# Reshaping a minibinder against a Mut7-C RNase domain protein

The target is a Mut7-C RNase domain-containing protein from Candidatus Rokubacteria bacterium: MRRRAAVPKPPTPRLAPLSERIGVLLRRAQPFAYCDACLADYFVAPLSAAQRAARLVGATDGFSRKLRRCRTCHELTDVTWRVRPVSSFLSWGSRGA

The starting binder has 64 residues: QPRKLTEEDYREAKEAFRELGLPDFDQYRKEQQQEMGLSEEDFEEVFAFEILVFLRRWRRRRAA

The two are predicted to dock like this:
């Protein structure tokens, strides 16, 4: 018997949500920006899924989403990228005193 | 682990660059690595991402 029935299997690795995987890629690619179509092609996902996931990433602190040229395909379209965290220079507590 | 280009991807990218009149693929890779300023590990994944997107579209264009 090459295989055993009823043996407990180790946990199967789960794919992280697409938005999480996009975020990891964009952190590695910081500060370069990519469009939904390029992300869809890379992750082998429907365009609508990549668009929804990229919008979620773009709404996350530390990321931005605007109409810009995609680094890969050069289309002027909605792109998403990791923005370097700006030092919190808002010293409103110190200045408001 | 970082995703890498396969030997077939590499061969096809070289052919596509040649047909499109683009620079030598190995030279292009060196230039992109320098320009992007990413760590070797990050560059390997990001470059693979960009080339795989390019190849996916190149294959579609040739099939049309």
């Amino acid at each position: 018997m090459r295989r055993r029935a009823a043996v407990p299997k180790p946990p199967t690795p789960r794919l992280a949500p697409l938005s999480e995987r996009i975020g990891v890629l964009l952190r590695r690619a910081q500060p370069f920006a990519y469009c939904d179509a390029c992300l869809a092609d890379y992750f082998v996902a429907p365009l609508s899924a990549a668009q929804r996931a990229a919008r979620l990433v773009g709404a996350t602190d530390g990321f931005s989403r605007k109409l810009r040229r995609c680094r890969t395909c050069h289309e002027l379209t909605d792109v998403t990228w990791r923005v370097r965290p700006v030092s919190s220079f808002l010293s409103w507590g110190s200045r408001g005193a | 682990q970082p995703r890498k280009l396969t030997e077939e991807d590499y061969r096809e990218a070289k052919e596509a660059f040649r047909e499109l009149g683009l620079p030598d693929f190995d030279q292009y890779r060196k230039e992109q690595q320098q320009e992007m300023g990413l760590s070797e590990e990050d560059f390997e994944e990001v470059f693979a991402f960009e080339i795989l997107v390019f190849l996916r579209r190149w294959r579609r264009r040739r099939a049309a």

The target's site combines a hydrophobic patch, including Leu25, Tyr34, Cys38, Leu39 and Tyr42, with charged Arg28, Asp41 and Arg71. The binder meets it mainly through helix 3. All structures and binding outcomes here are computed predictions, with no measurements behind them.

## Leucine 38 to glutamine

Would this change loosen the binder's hold?

Prediction: Yes, greatly. In a binder loop, Leu38 only grazes target Arg28, Ala29 and Gln30. Glutamine hydrogen-bonds to the Gln30 backbone, but the binder shifts and its Met36 leaves target Arg71, perhaps outweighing the new bond.

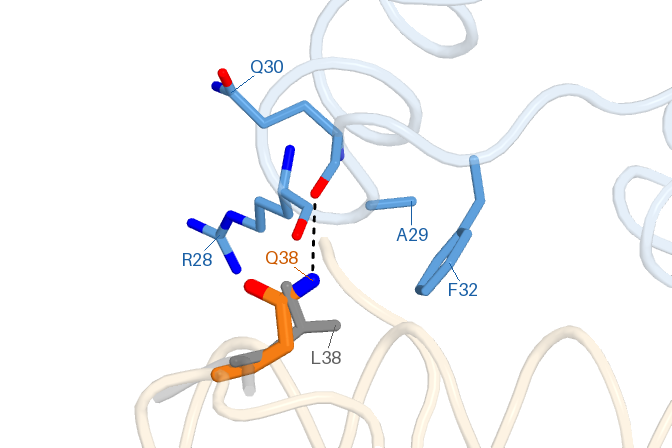
Leucine 38 (gray) to glutamine (orange), with target Arg28, Ala29, Gln30 and Phe32 (blue). The close-ups each come from a single predicted structure, whose polar contacts are dashed; the description keeps to bonds found in a majority of the models.

## Valine 53 to tyrosine, arginine 57 to asparagine

Which binds more tightly, this candidate or the best design so far?

Prediction: The best design so far, by a wide margin. On helix 3, Val53 nestles against target Cys38, Asp41, Tyr42 and Thr72, while binder Arg57 pairs with Asp41. The candidate cannot be placed reliably. Crowding, lost charge or both could be responsible.

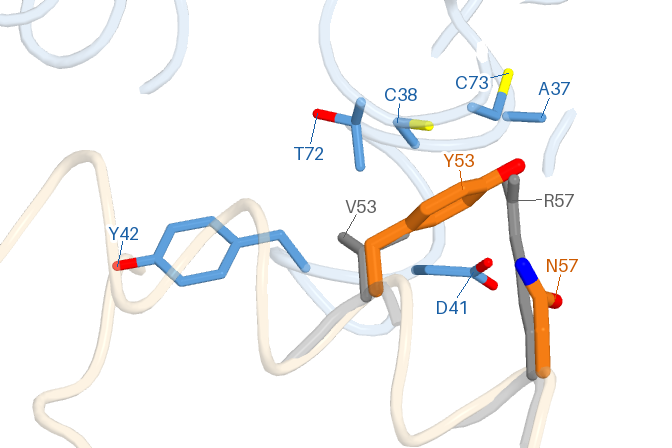
Valine 53 to tyrosine and arginine 57 to asparagine, overlaid on the earlier pose near target Cys38, Asp41 and Tyr42.

## Aspartate 42 to glutamate

With glutamate here, would the binder hold more firmly?

Prediction: No, far less firmly. Asp42 on helix 3 rests against target Arg28, which glutamate hardly reaches in the shifted complex. The charge is unchanged, so the extra length probably fits poorly.

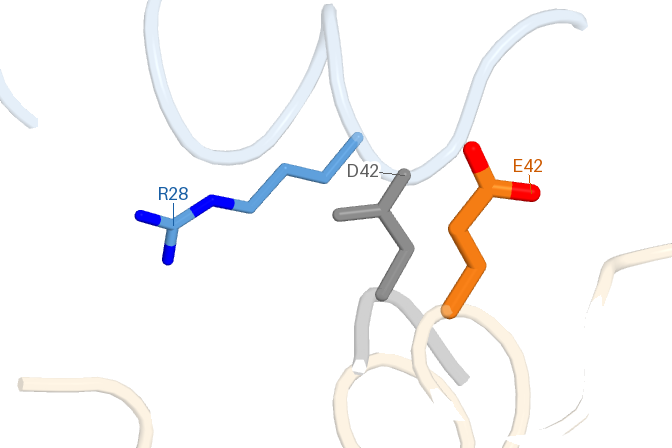
Aspartate 42 to glutamate, beside target Arg28.

## Glutamate 50 to proline

Does this version improve on the best design so far?

Prediction: No, binding declines sharply. Binder Glu50 hydrogen-bonds to target Tyr34 and forms a salt bridge with Arg71. Proline can do neither and may distort helix 3; no dependable binding arrangement emerges.

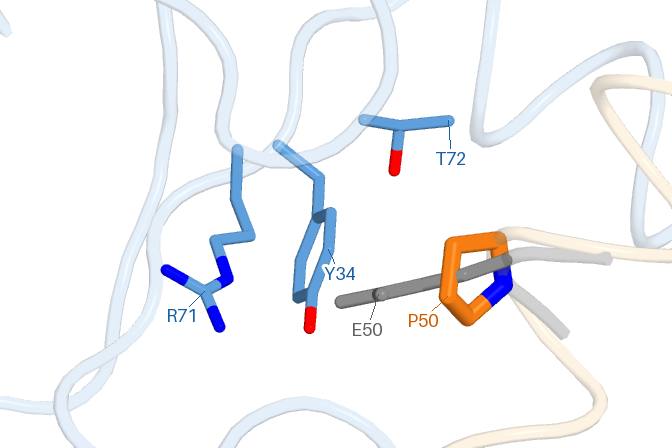
Glutamate 50 to proline, near target Tyr34, Arg71 and Thr72.

## Phenylalanine 49 to leucine

Is the binder worse after this change?

Prediction: Yes, much worse. From helix 3, Phe49 spans target Leu25, Tyr34, Cys38, Leu39 and Tyr42. Leucine loses Cys38 and Leu39 as the binder shifts, suggesting it is too small to cover the patch.

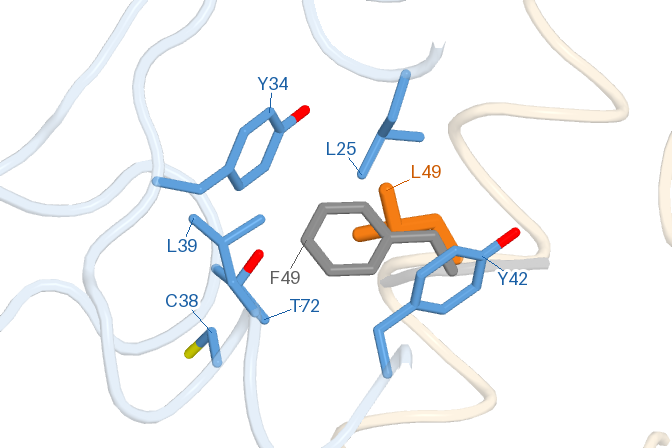
Phenylalanine 49 to leucine, among target Leu25, Tyr34, Cys38, Leu39 and Tyr42.

## Glutamine 32 to arginine, aspartate 42 to glutamate

Would this pair compromise the binder's hold?

Prediction: Yes, severely. Gln32 on helix 2 hydrogen-bonds to target Arg71, and binder Asp42 lies against target Arg28. The candidate finds no convincing placement. The new arginine might repel Arg71, but the glutamate change is already damaging alone.

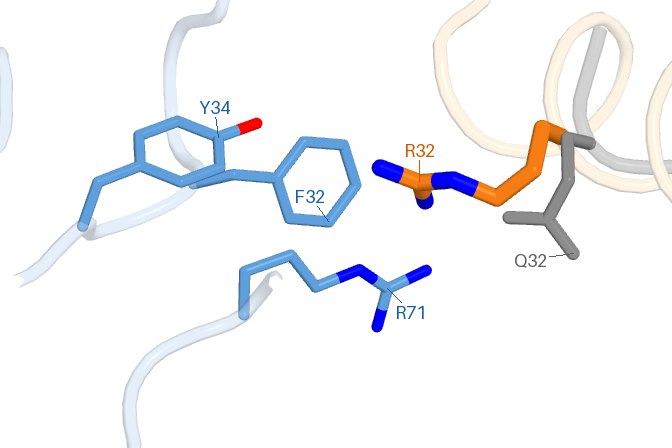
Glutamine 32 to arginine, near target Phe32, Tyr34 and Arg71.

## Proline 2 to leucine

Which holds more tightly, this candidate or the best design so far?

Prediction: The candidate, which becomes the best design so far. In the binder's opening loop, Pro2 makes no lasting contact. Leucine settles against target Val24, Leu25 and Arg28, probably extending the hydrophobic interface. The binder shifts, and its Arg3 gains a backbone hydrogen bond to target Tyr42.

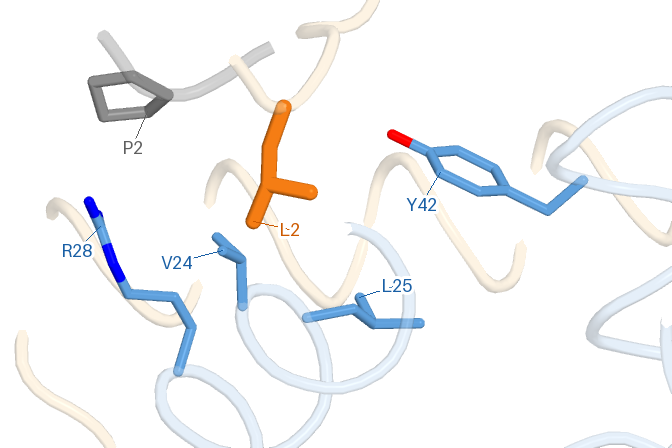
Proline 2 to leucine, with the old binder overlaid on the new pose near target Val24, Leu25, Arg28 and Tyr42.

## Leucine 38 to arginine

Would arginine here give a firmer grip?

Prediction: No, about the same. Binder Leu38 now leans on target Phe32. Arginine instead lies against Ala29 and hydrogen-bonds to the target backbone from Arg28 to Gln30. Binder Glu50 loses target Tyr34, so gains and losses may cancel. Leucine stays.

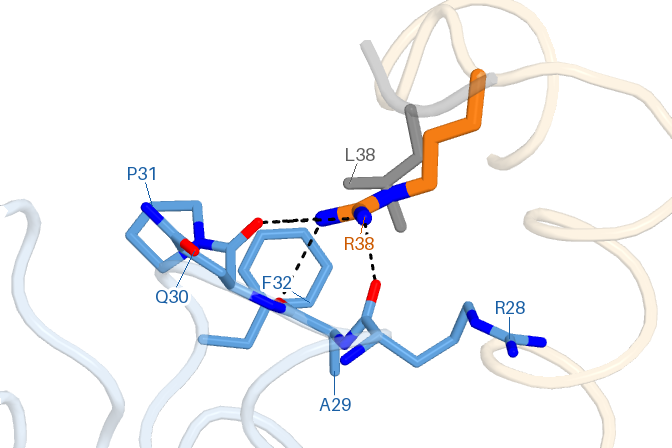
Leucine 38 to arginine, beside target Arg28 through Phe32.

## Leucine 38 to glycine

Does glycine improve binding over the best design so far?

Prediction: No, binding falls steeply. The binder loop loses its contact with target Phe32 and, unlike with arginine, gains nothing in return. Added flexibility may also hurt.

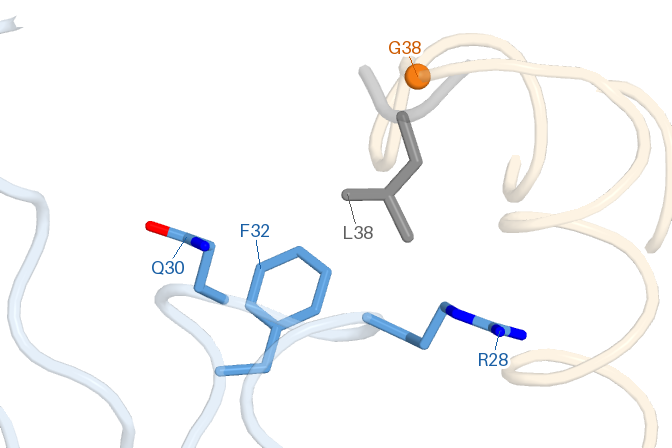
Leucine 38 to glycine, near target Arg28, Gln30 and Phe32.

## Leucine 2 to alanine

Is this candidate worse than the best design so far?

Prediction: Yes, it binds worse. Alanine gives up leucine's contacts with target Val24, Leu25 and Arg28, and binder Arg3 loses its recently gained backbone bond. Like proline, alanine seems to lack the reach.

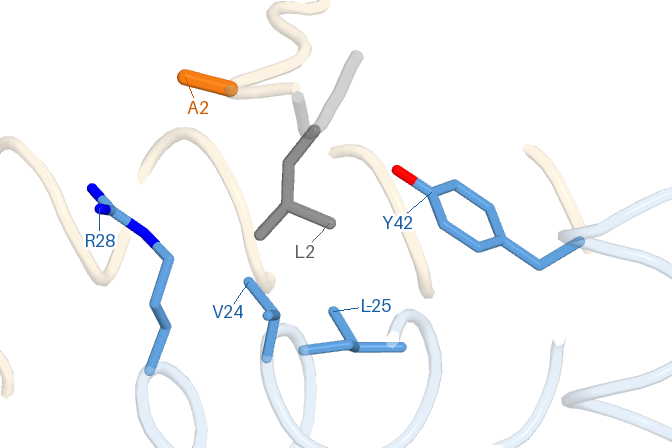
Leucine 2 to alanine, near target Val24, Leu25 and Arg28.

## Tyrosine 10 to glutamate, glutamate 45 to isoleucine

Would these changes weaken the hold?

Prediction: No, it probably tightens, and both carry forward. Position 10 on helix 1 has no stable target contact before or after. On helix 3, Ile45 trades a salt bridge with target Arg28 for glancing contact with Leu25 and Arg28. Binder Asp42 and Arg56 gain salt bridges to target Arg28 and Asp41, respectively. These may help, but neither change can be credited alone.

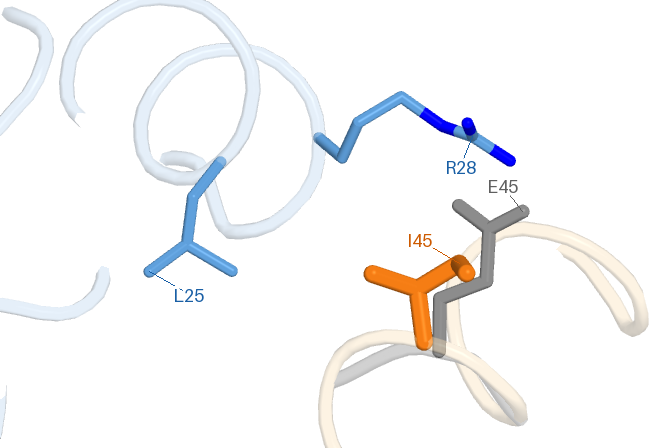
Glutamate 45 to isoleucine, beside target Leu25 and Arg28.

## Glutamine 34 to arginine

Between this candidate and the best design so far, which binds more tightly?

Prediction: Neither; they look equivalent. At this helix 2 position, neither side chain engages the target, so glutamine stays.

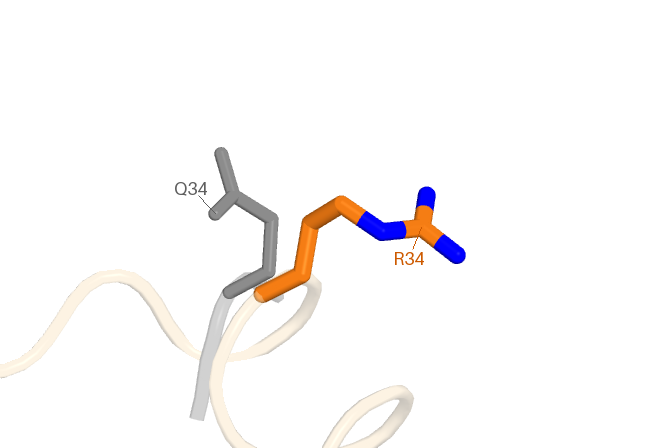
Glutamine 34 to arginine, with no target residue close enough to draw.

## Phenylalanine 49 to arginine

With this change, would the binder hold more firmly?

Prediction: No, far less firmly. The ring covering the target's hydrophobic patch is gone, and the binder's placement becomes uncertain. Burying a charge among target Leu25, Leu39 and Tyr42 is probably costly.

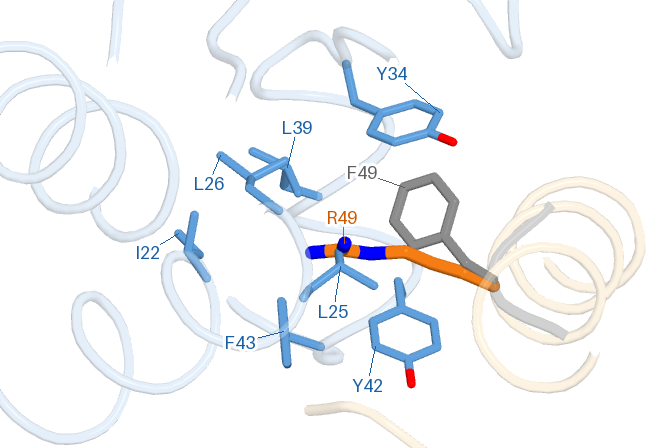
Phenylalanine 49 to arginine, overlaid on the earlier pose among target Leu25, Tyr34, Leu39 and Tyr42.

## Glutamate 15 to arginine

Does this charge reversal improve binding?

Prediction: No, it is on a par with the best design so far. Neither residue makes a lasting target contact from helix 1, and the change is not kept.

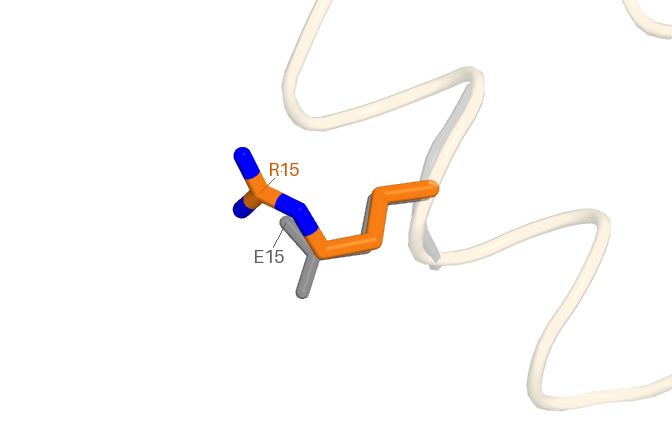
Glutamate 15 to arginine, with no target residue near enough to show.

## Leucine 52 to methionine

Is the binder worse with methionine?

Prediction: No, about the same. Both hydrophobic side chains reach target Tyr42 from helix 3. Binder Arg56 swaps its salt bridge with target Asp41 for hydrogen bonds to the Asp41 and Tyr42 backbone, apparently an even trade. Leucine remains.

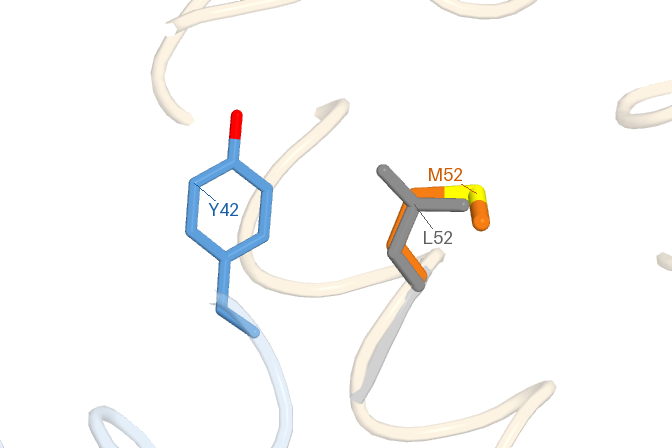
Leucine 52 to methionine, beside target Tyr42.

## Glutamine 32 to tyrosine

Would tyrosine compromise the hold?

Prediction: Unlikely; it probably stays the same. Binder Gln32 hydrogen-bonds to target Arg71, which tyrosine only brushes, and binder Glu50 loses its salt bridge there too. The contacts do not explain why this is tolerated. Glutamine stays.

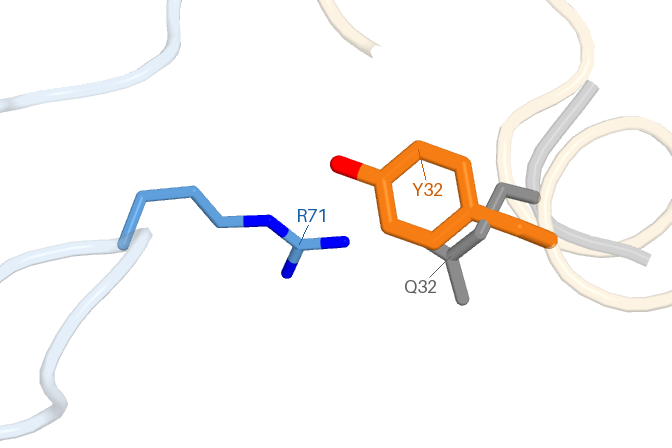
Glutamine 32 to tyrosine, beside target Arg71.

## What this target wants from a binder

The best design overall carries proline 2 to leucine, tyrosine 10 to glutamate and glutamate 45 to isoleucine. It is predicted to bind better than the start, with a confidently modelled interface.

Its sequence is: QLRKLTEEDEREAKEAFRELGLPDFDQYRKEQQQEMGLSEEDFEIVFAFEILVFLRRWRRRRAA

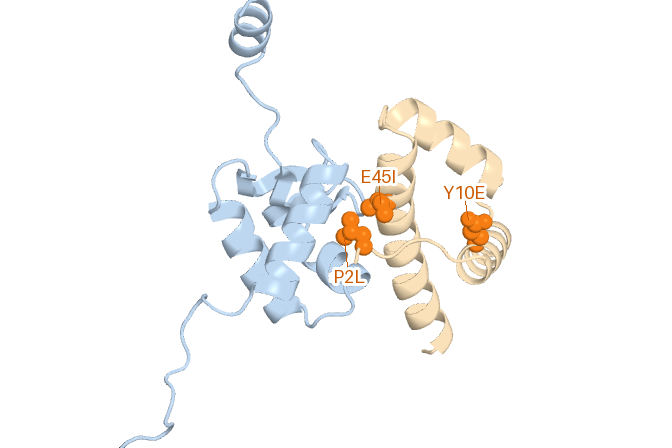
The final complex, with the target pale blue, the binder pale orange and the changed side chains as orange spheres.

The predictions favor a hydrophobic center on helix 3: aromatic Phe49, compact Val53, and leucine or methionine at 52, all meeting target Tyr42. At binder position 2, they favor a hydrophobic side chain long enough to reach target Val24 and Leu25. Binder position 38 appears to need one that can rest against the target, as leucine and arginine do.

Around that center, the favored design matches charges. Its Glu41 and Asp42 face target Arg28, its Glu35 and Glu50 face target Arg71, and its Arg56, Arg57 and Arg60 face target Asp41. Binder Glu10 and Ile45 are supported only as a pair.

In the binder, the predictions argue against leucine or arginine at 49, proline at 50, glutamate at 42, glycine or glutamine at 38, short side chains at 2, and Tyr53 combined with Asn57.